# Minibinder mutations against a Bacillales PRC-barrel protein

The target is a PRC-barrel domain-containing protein from Bacillales.

Target sequence: MRTFSLLKGLPVFELKTGNKAGDICDLSISGTGKVQGLLLRKGALLKKTYIINIEDVASFGWDGVMIEDTSVLQAIPKHEDYTCETHNRLTGKMIMSREGERLGLLEDVYFKEELGTIVGYEMSDGFFSDVLEGKRVIKTDDPPAIGKDAIIVNVK

Starting binder sequence: DRVERIVRELKEAYLEKGNGNSAAHLVRRLPGYNLDFQAKRNEDGTIRLEVIAVDIETGTFRIFSRSLKSVEQLVRAARRVLRRLLREYRAR

Co-folded model of the target and the binder:
């Protein structure tokens, strides 16, 4: 199980060469709450962003993400995928229950590496909390509905 | 005291990682739970603590997430979570 906040900034290494391919900068997330891929920033001066499909990740290490080689890097799709921070961003998006109750603002996602299934949503209530109070995490078994204006979840 | 040992080890693991891009990672056990700790310094200088507690009998998990301003707060937050889990197990 991983979170975006703890993957962000991790280096990506190529198994075939031992070379660094870039750094994780974001997640690509479907409207049904699945992590489809990792966004990778590559380059020294004029950095370019690529996507690595989740199925093409060789392993999720604690100190780096492993890919076979740079052949798995793809151009970012032009269409409607969500990200945590970069475009169509989910961070700060309102989370609501199916009953119309506002639950909070999205701060992070918890997902399983194997298929990218999102299993939890970390939220704030829109206020700065004391550092000792902690953040609410809603666990989910059902697919959410992720849209332009809100994330709709089934609260358990 | 097992809680204080775990908290000390978490602090040591966090300090050993420094300001790198990877989180400190620690796996430990309490009565009733397998524990997965991750701690990382964010770009804004805060410390993110994640604790995933897996119930040994049911396999269900609980997530405790904290945003902290110091190593002292990291230690206190981790201790609080561990003491809470112990109290809940003893009440079963």

Every structure and effect on binding described here comes from computation, not experiment.

## Lys17Arg

What does Lys17Arg do in the binder's first helix?

It is predicted to diminish binding. Lys17 forms a salt bridge with target Asp63, whereas the arginine variant cannot be placed reliably, so keeping the positive charge seems insufficient in this setting. The starting design remains the parent sequence, the best so far and the basis for the next step.

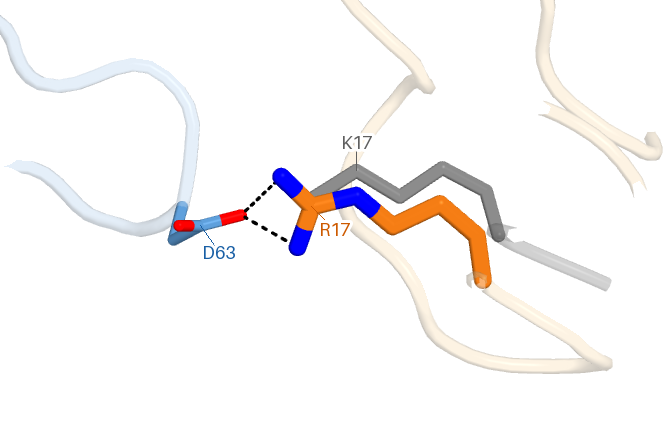
Lys17Arg beside target Asp63, with the old side chain gray, the new one orange and the target residue blue. Dashes in these pictures mark polar contacts in a single prediction; some don't hold up in repeat predictions, and the text doesn't count them.

## Ser22Met

How does the binder loop respond to Ser22Met?

Computed binding goes down sharply. Ser22 rests against target Asp63 and hydrogen-bonds to it, while methionine yields no dependable bound arrangement. Losing the hydroxyl and adding bulk could both contribute. Serine stays.

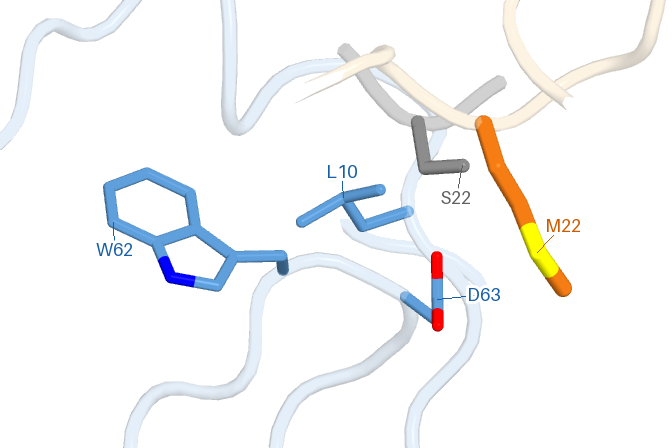
Ser22Met with target Leu10, Trp62 and Asp63.

## His25Ser

What follows from His25Ser in the binder's first strand?

A large predicted loss follows. His25 both hydrogen-bonds to and lies against target Trp62. Serine may be too short to do the same, though its placement is uncertain. The parent sequence is unchanged.

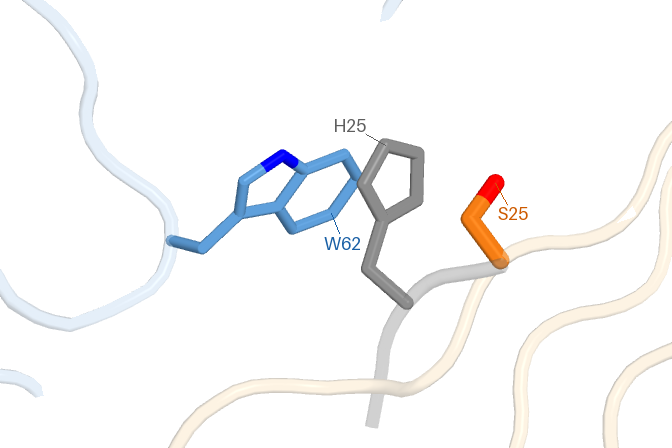
His25Ser next to target Trp62.

## Glu16Arg

Does the charge reversal Glu16Arg, in the binder's first helix, matter?

Predicted affinity stays about the same. Neither side chain keeps a consistent contact with the target, which probably explains the indifference to charge. The mutation is not kept.

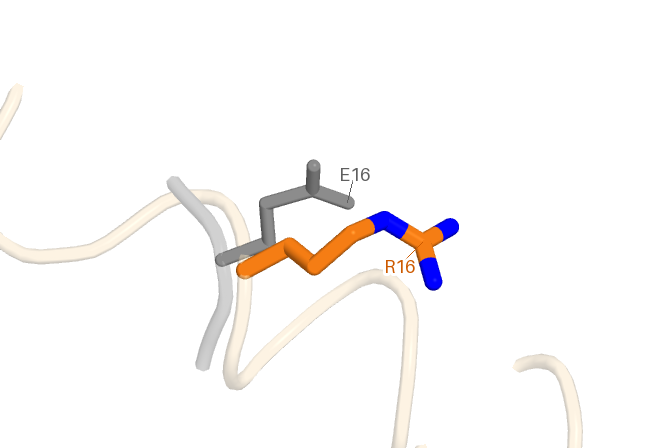
Glu16Arg, with no target residue near enough to draw.

## Arg76Trp

How does Arg76Trp fare in the binder's second helix?

Computed binding hardly moves. Arg76 has no lasting target contact at this stage, and tryptophan reaches target Leu132. That added hydrophobic contact brings no evident benefit, so arginine remains.

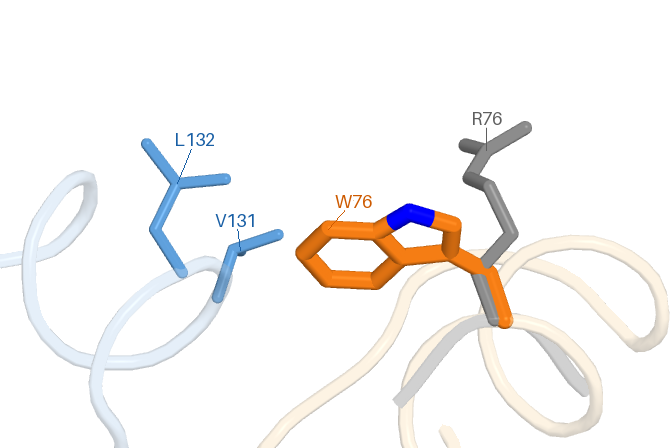
Arg76Trp with target Val131 and Leu132.

## Gln38Trp

What happens with Gln38Trp in the binder's second strand?

It is expected to reduce affinity greatly. Gln38 nestles against target Leu6 and Trp62, but the tryptophan variant has no trustworthy placement. Its rigid double ring may be too large for the space. Glutamine is retained.

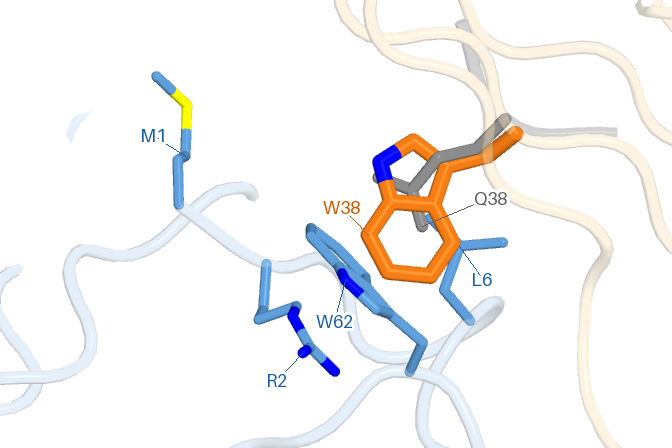
Gln38Trp among target Met1, Arg2, Leu6 and Trp62.

## Ala23Ile

What is the effect of Ala23Ile in the binder loop?

It is predicted to boost binding. Alanine only grazes target Leu6 and Trp62. Isoleucine packs against both and against target Leu10, and its backbone hydrogen-bonds to that of Trp62. Binder Gln38 and Lys40 also gain hydrogen bonds to the target backbone, at Met1 and Leu6 respectively. The branched side chain appears to fill out a hydrophobic patch, and Ala23Ile enters the parent sequence.

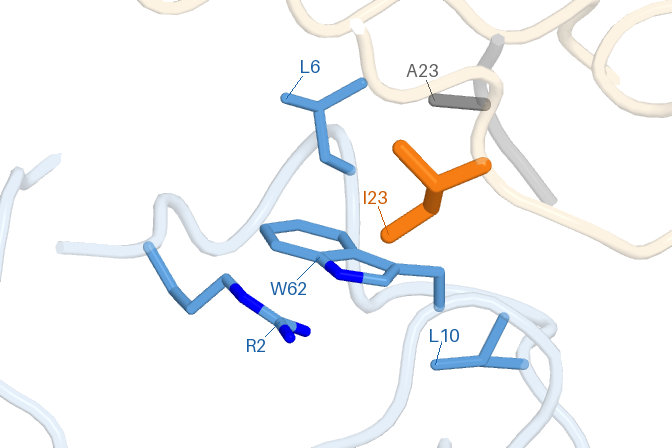
Ala23Ile with target Arg2, Leu6, Leu10 and Trp62.

## Lys17Tyr

How does the binder's first helix take Lys17Tyr?

Predicted affinity decreases. The salt bridge to target Asp63 disappears, and the uncharged tyrosine finds no stable contact in exchange, a likely cause of the drop. Lysine stays.

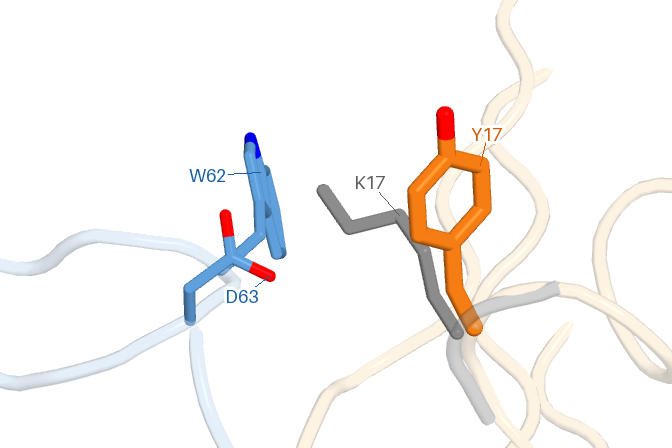
Lys17Tyr near target Trp62 and Asp63.

## Arg48Leu

What comes of Arg48Leu in the binder's third strand?

Computed binding is essentially level. Leucine preserves the packing against target Ser5 and Leu6 but gives up salt bridges to target Asp108 and Glu122 and a hydrogen bond to target Tyr110. It also removes a positive charge near target Lys135, which may offset those losses. Nearby, binder Lys40 and Glu50 switch hydrogen-bond partners. The mutation is not carried forward.

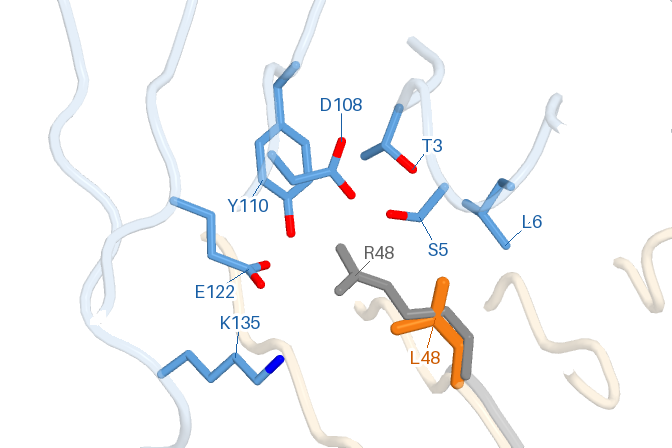
Arg48Leu with target Ser5, Leu6, Asp108, Tyr110, Glu122 and Lys135.

## Arg48Lys

And what about Arg48Lys at the same binder position?

This step gives a predicted gain. Lysine keeps the salt bridges to target Asp108 and Glu122, touches target Leu6 and hydrogen-bonds to target Ser5, without arginine's close approach to target Lys135. Binder Glu50 takes over the hydrogen bond to target Tyr110. Together with the leucine result, this suggests a benefit from easing repulsion while preserving attraction. Lys48 joins the parent sequence.

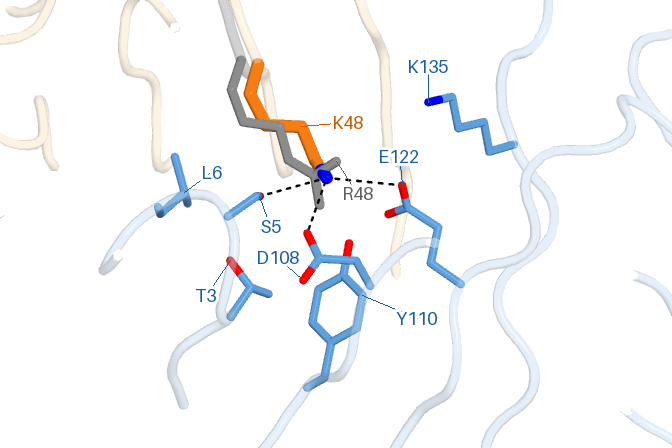
Arg48Lys with target Ser5, Leu6, Asp108, Tyr110, Glu122 and Lys135.

## Ile23Trp

Where does Ile23Trp, in the binder loop, leave the design?

Predicted affinity decreases steeply. Tryptophan contacts target Ser5 and Leu6 and hydrogen-bonds to the Leu6 backbone, but isoleucine's contacts with target Leu10 and Trp62 vanish, including the backbone pairing. Binder Ser22 and Gln38 lose contacts too. With alanine apparently too small and tryptophan too bulky, isoleucine remains.

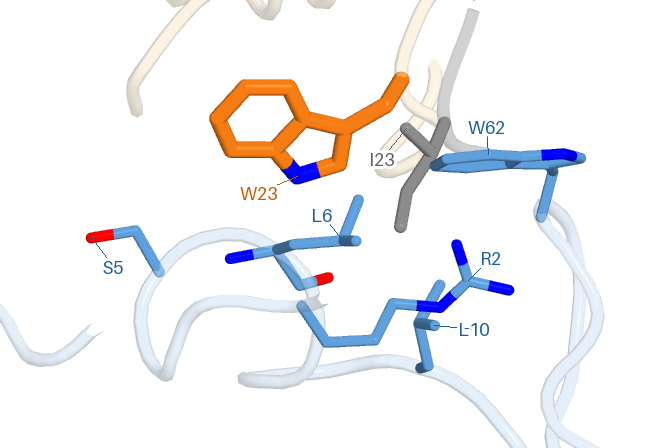
Ile23Trp among target Ser5, Leu6, Leu10 and Trp62.

## Asn42Leu

What does Asn42Leu change in the binder's second strand?

Computed binding goes up substantially. Asparagine just brushes target Ser5, and leucine makes only light contact with target Ser5 and Leu6. Meanwhile, binder Glu50 loses its hydrogen bond to target Tyr110, and binder Arg66 its packing against target Glu133. These contacts do not explain so large an effect. Leu42 is carried forward.

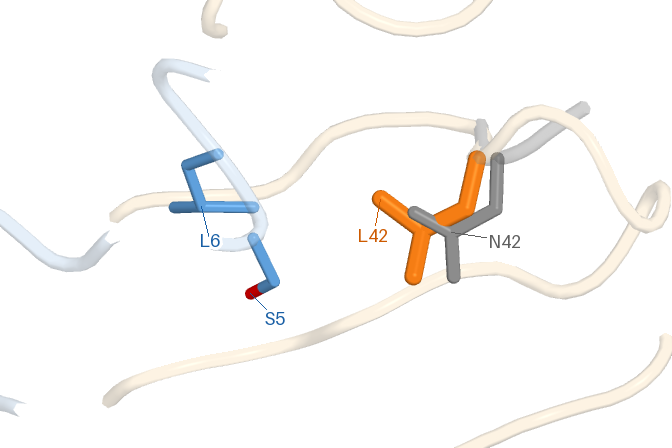
Asn42Leu beside target Ser5 and Leu6.

## His25Ser in the current parent sequence

How does His25Ser behave now that the binder carries Ile23, Leu42 and Lys48?

It is again predicted to diminish binding severely. Histidine's hydrogen bond and packing with target Trp62 give way to an uncertain arrangement, and the accumulated mutations do not compensate. His25 stays.

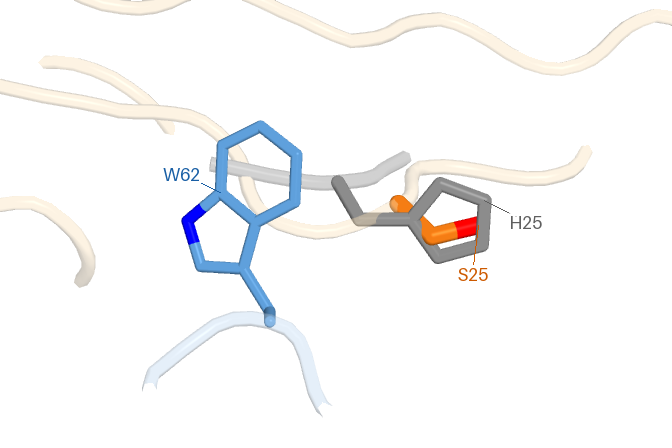
His25Ser with target Trp62.

## Glu50Val and Arg66Phe

What do Glu50Val and Arg66Phe, in the binder's third and fourth strands, do together?

The pair is expected to enhance affinity. Valine loses glutamate's contacts with target Thr3 but still packs against target Leu6 and Tyr110, and it removes a negative charge near target Asp108. Where Arg66 meets only target Gly134, phenylalanine also covers target Leu132 and Glu133. Binder Ile63, Ser65 and Arg76 gain contacts with target Met1, Tyr110 and Leu132, respectively.

Less repulsion and broader packing are both plausible causes, but this step cannot separate the two mutations. Both enter the parent sequence.

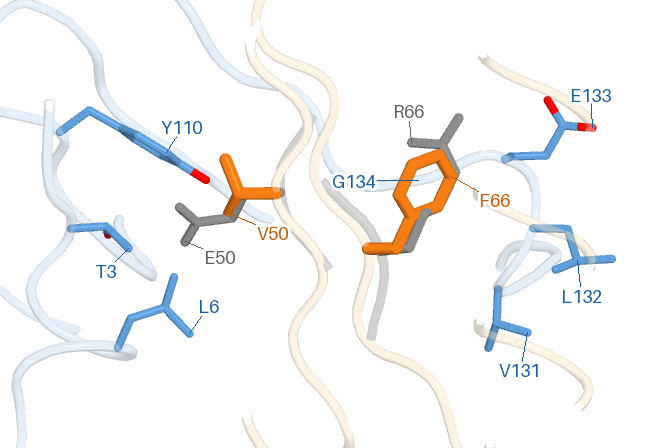
Glu50Val and Arg66Phe with target Thr3, Leu6, Tyr110, Leu132, Glu133 and Gly134.

## Ile63Glu

What results from Ile63Glu in the binder's fourth strand?

The result is a predicted loss. Isoleucine sits against target Met1, Tyr110 and Val137. Glutamate keeps only Tyr110 of these and adds contact with target Lys139. A carboxylate probably suits this largely hydrophobic surface poorly, and isoleucine is retained.

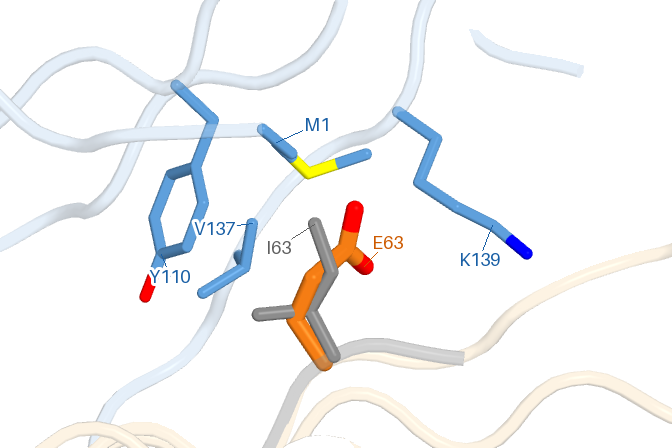
Ile63Glu among target Met1, Tyr110, Val137 and Lys139.

## His25Asn

How does His25Asn, in the binder's first strand, compare with the parent sequence?

Predicted affinity is about equal. Asparagine reproduces both the hydrogen bond and the packing with target Trp62. Given the serine results, a polar group with enough reach seems to matter more than the ring itself. The parent sequence keeps histidine.

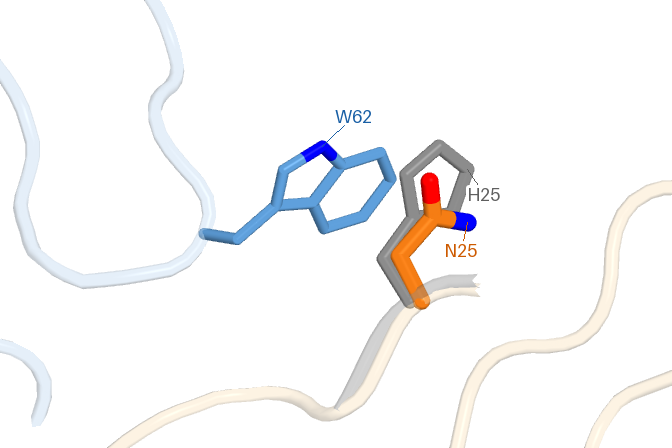
His25Asn next to target Trp62.

## Lys17Arg in the current parent sequence

What does Lys17Arg do in the binder's first helix in this setting?

This time computed binding shows little change. Arginine forms the salt bridge to target Asp63, as lysine does. Its earlier predicted loss suggests that tolerance for the swap depends on the rest of the binder. Lysine remains.

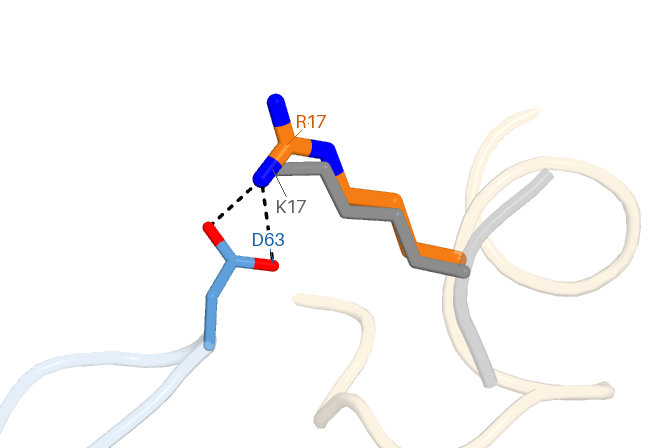
Lys17Arg beside target Asp63.

## Which design ranks highest, and what does the target want?

The best design combines Ala23Ile, Asn42Leu, Arg48Lys, Glu50Val and Arg66Phe. It shows a large predicted gain over the start, and its interface is modelled with confidence.

Best binder sequence: DRVERIVRELKEAYLEKGNGNSIAHLVRRLPGYNLDFQAKRLEDGTIKLVVIAVDIETGTFRIFSFSLKSVEQLVRAARRVLRRLLREYRAR

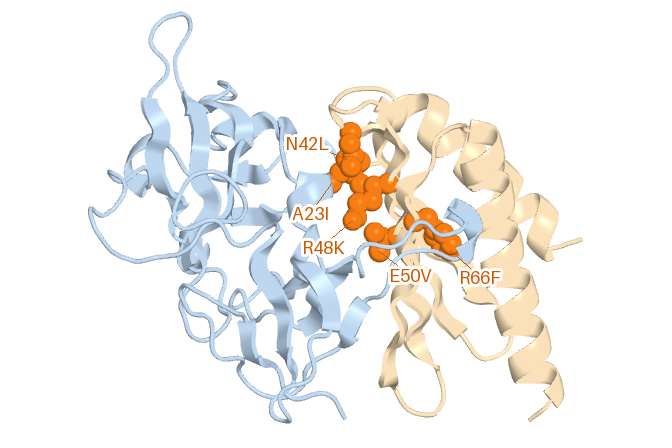
The whole final complex, with the target pale blue, the binder pale orange and side chains that differ from the start as orange spheres.

The predictions favor medium-sized hydrophobic side chains on the target's nonpolar patches: binder Ile23 against target Leu6, Leu10 and Trp62, and binder Ile63 against target Met1, Tyr110 and Val137. Binder Leu42, near target Ser5, is strongly favored for reasons the contacts leave unclear. Binder Val50 and Phe66 are favored as a pair.

They also favor well-matched polar contacts. Target Asp63 pairs with binder Lys17 and Ser22, and target Trp62 with histidine or asparagine at binder position 25, alongside binder Gln38. Lysine at binder position 48 reaches target Asp108 and Glu122 while staying clear of target Lys135. Binder Lys40, Phe61 and Ser65 contribute further hydrogen bonds, though no step tests them.

On the binder, the predictions argue against tryptophan at 23 or 38, methionine at 22, serine at 25, tyrosine at 17 and glutamate at 63.